Interviewer: The target is the anti-sigma-F factor RsbW from Amycolatopsis.

Its sequence is: MAEIDLSGQIDALLTEHVELSVPARLEHLPLLRMLAEAVATKEDFDLDSIADFKIAVDEVASWLIHHAEIGSSISCRYRLSAGDLSVSVSAPTTGQAVPETDGFGWHVVKTVTDSASYRVTDQGGRVVTIDLVMASRTDRG

The starting minibinder is: MEYEVFFFLSRDDDGELIVTGVLLDEDGNVLLTLSSKNGNFPRSLFEDVLASDDPDEAERRLAYYMRVFAKAFIRWAEEQ

The predicted pose of the binder on its target:
């Protein structure tokens, strides 16, 4: 009987197509940071890059949670492509707010990532998605 | 123009961590104050570092976070 390596299958999902969805509340930020650390560690990023990624995820998740619809969830979706680690962080949002790209928080994100952008979709509900990219082996100083 | 950034860590009456960053101009005028109570700094990120069992790694990580946020603070100010 062939042994199914469930741990290895979960690890592959965490590396290439991993999604975590939690209630959009600040008390869950540590869980989002833990996943960011786990994924970046599995992909052999150095300690400073892992810290950078955790900072970026925390900043964008905080913004999304603040603008999220009451009772909604925030989702983080990780993808590995050509050695680059990317994450899309999204939540249903209220109002017309978009990330303040000239604000302090966005400057933090731009300081610690190789790429940061956002998109807004409204197909049965307004969703803001923030996309971050961390290139492998980037010297972060 | 030269800027200075100061960070202060404190706890409120409920024991919750407060991270405060203050941006000063070269004359010592306060240009901006940011606080974790207002969502400007990720309070729980700093809490995780302070809860570490490895004090040398905690100190290194805390200093790194402060340098990152200070760099962002100055870049933001230079674009205003």

Designer: None of these binders has been made or tested, so all structures and binding effects are computed predictions.

Interviewer: What happens with the binder substitutions L45F, R60M, R61N and F73R?

Designer: The variant is predicted to bind far more weakly, so the start remains the running best. There, the binder's L45 rests against target R33, R61 forms a salt bridge with target D48, and F73 touches target F104, while R60 has no stable partner. Putting a charge beside F104 may be costly, but the variant has no reliable docked structure, and no single substitution can be blamed.

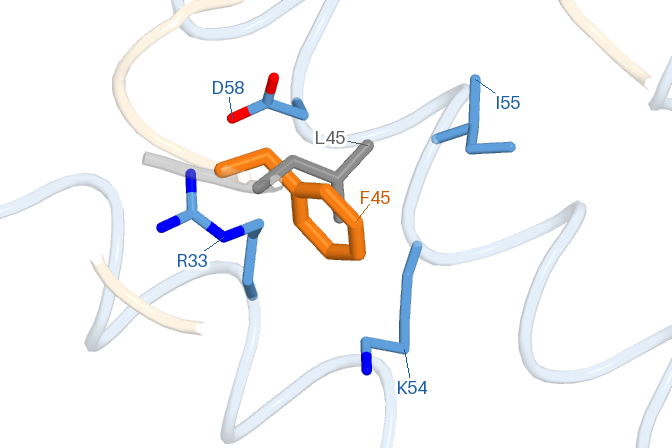
Binder L45F near target R33, K54, I55 and D58, with the old side chain gray, the new one orange and target residues blue. The close-ups each come from a single predicted structure, whose polar contacts are dashed; the text goes by what most predictions agree on, which may be fewer bonds.

Interviewer: What about S44Y with R61Y?

Designer: Predicted binding is about the same, and neither is kept. In the binder's first helix, position 44 trades hydrogen bonds to target R33 for packing against target L26 and L29. In the second helix, position 61 loses its salt bridge and only grazes target E37 and K54. The new packing may offset the lost polar contacts.

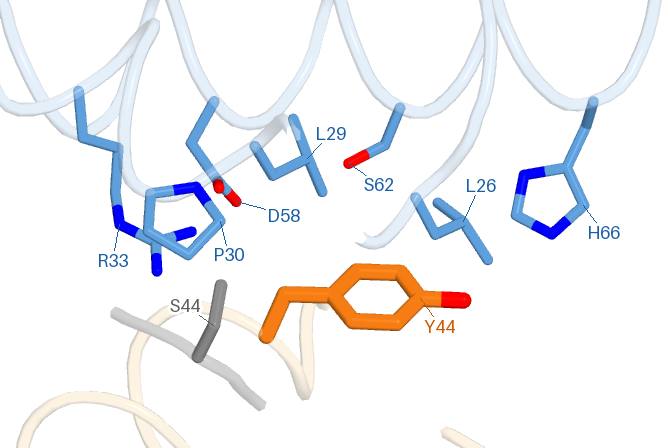
Binder S44Y among target residues including L26, L29 and R33.

Interviewer: How does Y64V fare alone?

Designer: It underperforms in silico and is dropped. The binder's Y64, in the second helix, lies across target D48, A51 and D52 and hydrogen-bonds to D52. The variant's placement is uncertain, but valine is short, lacks a hydroxyl and suits helices poorly, any of which could matter.

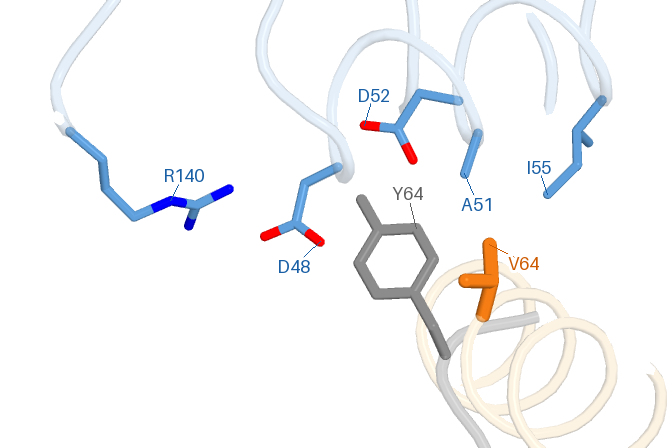
Binder Y64V beside target D48, A51, D52 and I55.

Interviewer: And F69Y alone?

Designer: It is predicted to bind more tightly and becomes the running best. The ring, also in the second helix, still packs against target I55, F104 and V108, while the added hydroxyl hydrogen-bonds to target E59. Tyrosine seems to suit a hydrophobic patch with an acid at its edge, even though binder A72 loses contact with target F104.

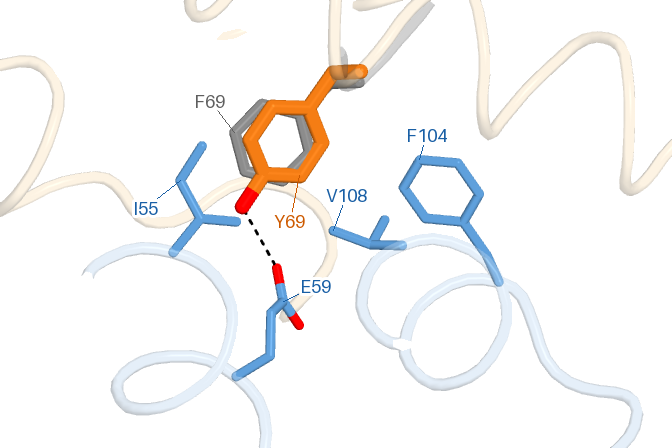
Binder F69Y with target I55, E59, F104 and V108.

Interviewer: On that design, what do E4T and W76F do?

Designer: They make no appreciable difference in silico, so neither carries forward. Binder position 4, in the first strand, has no lasting target contact either way. At 76, late in the second helix, phenylalanine loses tryptophan's hydrogen bond to the backbone of target D102 but still covers target G103, F104 and H107. That suggests the bond is dispensable.

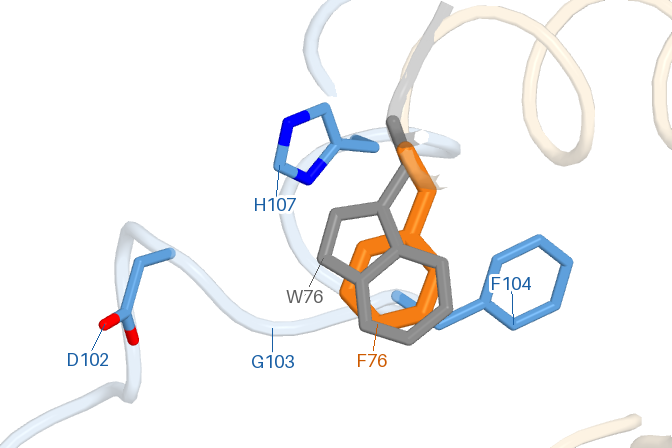
Binder W76F with target D102, G103, F104 and H107.

Interviewer: What comes of S44R, Y69M, A72L and W76L together?

Designer: Much weaker predicted binding, and the running best stands. The variant cannot be placed reliably, so only the old contacts offer clues. Methionine cannot replace Y69's hydroxyl at target E59, arginine at 44 brings positive charge toward target R33, and leucine may crowd the spot where A72 meets target V108. Position 76 also loses its ring.

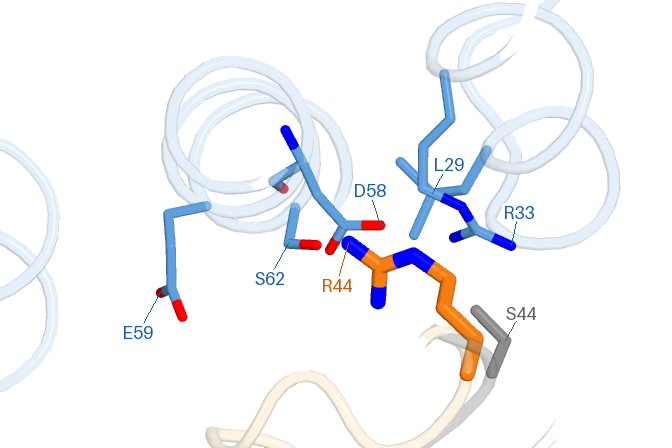
Binder S44R, laid onto the earlier design's pose, near target L29, R33 and D58.

Interviewer: How about R61M, Y64K, Y69L and R75V?

Designer: This trial comes out roughly level in silico and is not kept. The binder's L69 retains only target F104 of tyrosine's partners. Meanwhile K64 forms salt bridges with target D48 and D52, M61 meets target A51, V75 meets target H107, and A72 regains target F104. These gains may balance both the loss at 69 and a new like-charge approach between binder E57 and target E37.

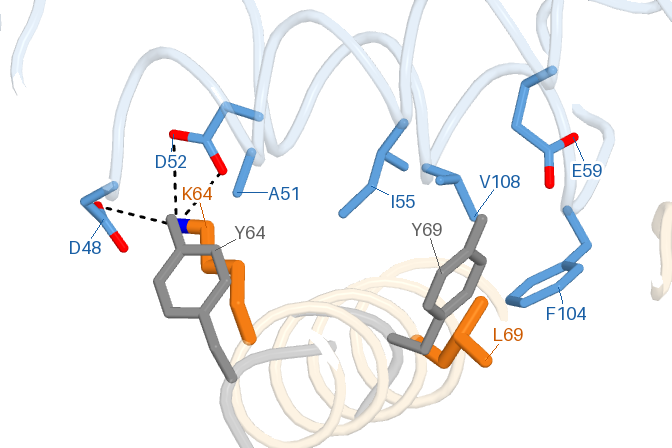
Binder Y64K and Y69L with target D48, D52, E59 and F104.

Interviewer: What does S44M do by itself?

Designer: It is predicted to bind more weakly, so serine stays. Methionine gives up the hydrogen bond to target R33 and leans on target L29 instead. That looks like a poor exchange, although the earlier tyrosine variant suggests the bond can be spared in other settings.

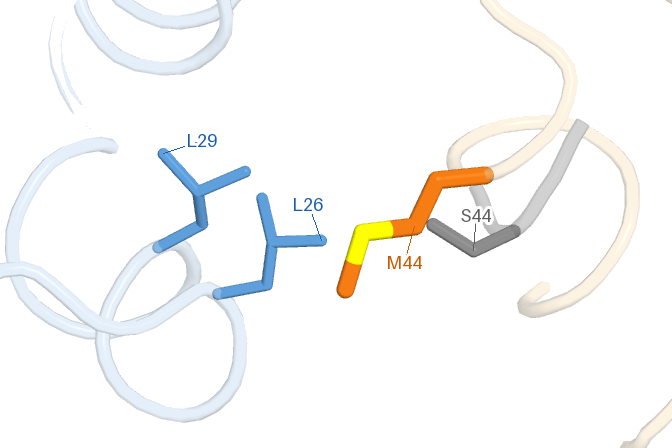
Binder S44M near target L26 and L29, with the old binder laid onto the new pose.

Interviewer: And the combination of L34I, L45F, D48S and Y69R?

Designer: It underperforms by a wide margin in silico and is discarded. In the running best, binder L34, on the third strand, touches target F104, while binder L45 and D48 engage target R33. Serine cannot keep that D48 salt bridge. Arginine at 69 might pair with target E59, but would put charge against a hydrophobic patch. No dependable pose emerges to check these ideas.

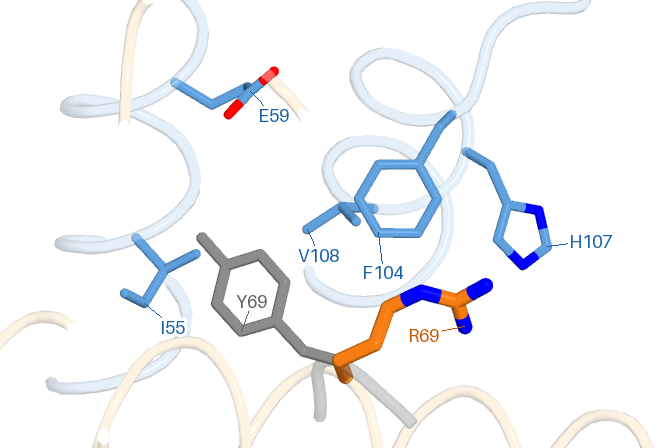
Binder Y69R with target I55, E59, F104 and V108.

Interviewer: What follows from S44G, R75A and W76M?

Designer: Predicted binding hardly moves, and the running best is unchanged. The binder's G44 only brushes target R33, and position 75 stays marginal. M76 keeps target F104 and H107 but loses D102 and G103. Elsewhere, binder Y69 loses target I55 and its bond to E59, while binder L45 gains target I55 and A72 gains target F104. The redistributed packing may compensate for the missing hydrogen bonds.

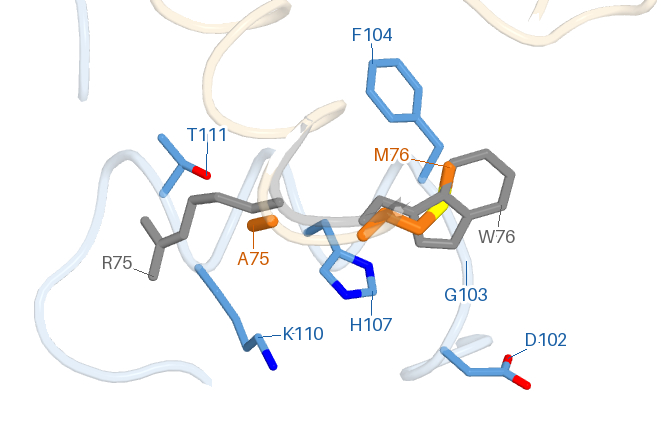
Binder W76M and R75A near target D102, F104, H107 and T111.

Interviewer: How do N40L, L45E and W76H compare?

Designer: Together they are predicted to bind far more weakly, and none is retained. Beforehand, the binder's loop residue N40 and helical W76 both touch target F104, and L45 lies against target R33. Glutamate and histidine make two packing positions more polar, which could hurt, but without a trustworthy model of the complex the cause stays open.

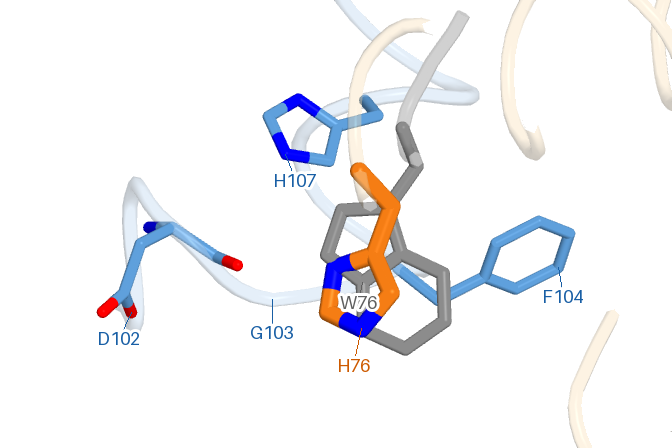
Binder W76H with target D102, G103, F104 and H107.

Interviewer: What about Y64K on its own?

Designer: It heavily underperforms in silico, so tyrosine stays. The substitution removes a ring that covers target D48, A51 and D52, along with hydrogen bonds to D52 and the D48 backbone, and no convincing pose remains. Yet this lysine forms salt bridges when accompanied by R61M, Y69L and R75V. Its fit apparently depends on the surrounding binder residues, and complementary charge alone is not enough.

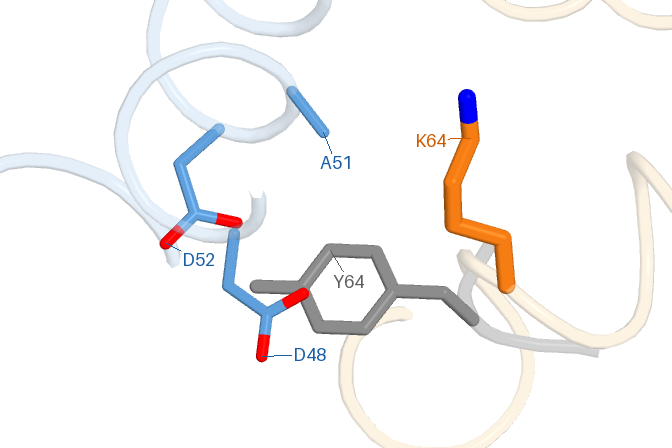
Binder Y64K, laid onto the earlier design's pose, beside target D48, A51 and D52.

Interviewer: What is the result of D48E, R61Y, Y69P and F73W?

Designer: Modelled binding is much weaker, and the set is dropped. Proline at 69 removes the ring and hydroxyl facing target I55, E59, F104 and V108, and probably distorts the second helix. Tryptophan at 73 may also crowd target F104. With four substitutions and an unresolved binding mode, these remain inferences.

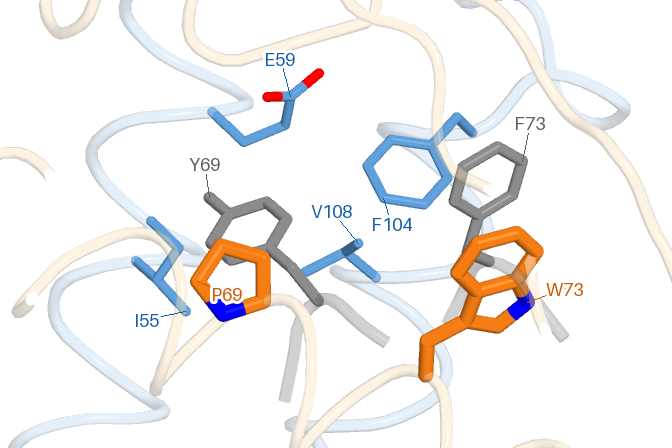
Binder Y69P and F73W with target I55, E59, F104 and V108.

Interviewer: And D27N, D48E, R75A and W76F?

Designer: This variant outperforms the running best in silico, and all four carry forward. The binder's E48 keeps the salt bridge to target R33 and adds one to target K54, plausibly because glutamate reaches farther. F76 preserves packing on target G103, F104 and H107 without the D102 bond, A75 skims target H107, and loop residue N27 has no regular partner. The extra bridge is an appealing explanation, though no trial isolates it.

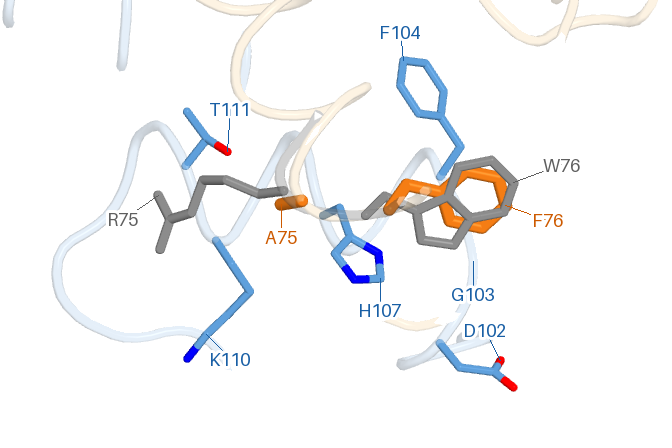
Binder W76F and R75A near target G103, F104, H107 and T111.

Interviewer: From there, what do L32Q and P42Q bring?

Designer: Tighter predicted binding, making this the running best. In the binder's loop before the first helix, P42 scarcely reaches target D58 and E59, whereas Q42 packs against target L29, D58 and S62. A longer polar side chain seems suited to this largely polar surface. Binder position 32, on the third strand, makes no consistent contact before or after, but could contribute indirectly.

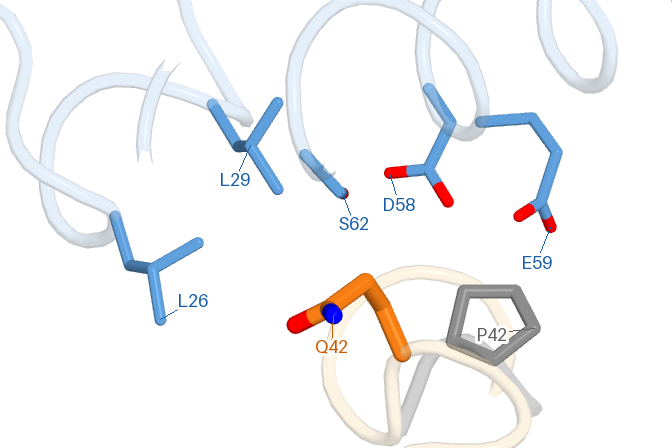
Binder P42Q with target L29, D58, E59 and S62.

Interviewer: How does the design respond to F41V, A51Q and A63D?

Designer: It outperforms the running best in silico and replaces it. The binder's loop residue 41 touches target F104 as either side chain, and its helical positions 51 and 63 have no persistent target contacts. Around them, binder F7 and A72 gain target F104 and L45 gains target I55, while binder Q42 loses target L29 and D58, and Y65 loses target A51. The smaller valine may let the interface resettle, but the contacts do not clearly explain the gain.

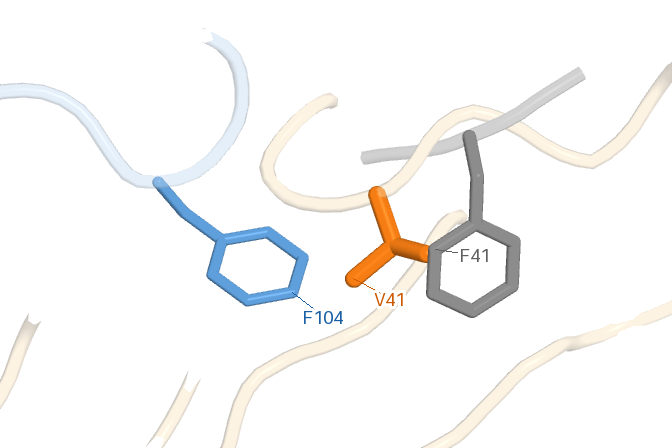
Binder F41V beside target F104.

Interviewer: Which design is best overall?

Designer: That one, which is predicted to bind far more tightly than the start and has a confidently modelled interface. It carries D27N, L32Q, F41V, P42Q, D48E, A51Q, A63D, F69Y, R75A and W76F.

Its sequence is: MEYEVFFFLSRDDDGELIVTGVLLDENGNVLQTLSSKNGNVQRSLFEEVLQSDDPDEAERRLDYYMRVYAKAFIAFAEEQ

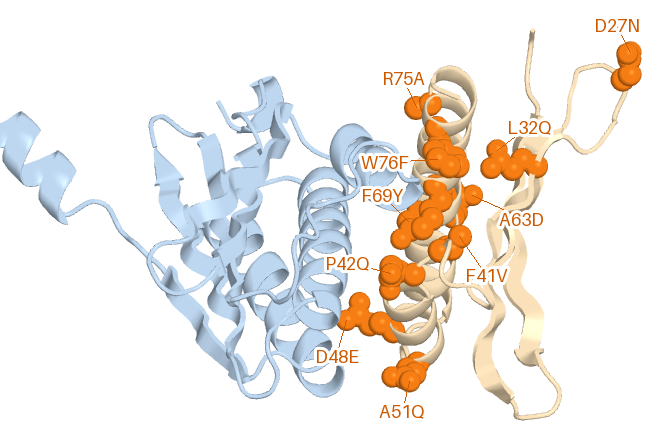
The whole final complex, with the target pale blue, the binder pale orange and side chains that differ from the start as orange spheres.

Interviewer: What does this target want from a binder?

Designer: The predictions favor a hydrophobic enclosure for target F104, built from binder F7, L34, V41, Y69, A72, F73 and F76, with binder L45, Y65 and V68 covering target I55. Position 76 accepts tryptophan, phenylalanine or methionine in the combinations tried.

They also favor polar partners around that core. Single substitutions give the clearest support to three binder residues: tyrosine at 69 for target E59, tyrosine at 64 for target D52, and serine at 44 for target R33. Glutamate at 48, bridging target R33 and K54, and glutamine at 42, against target E59 and S62, have support only from combinations.

The predictions disfavor valine or lysine alone at binder position 64, and methionine at 44. More tentatively, since the evidence comes from grouped substitutions, they argue against charge at 45, 69 or 73, extra bulk at 45 or 72, and proline within the second helix.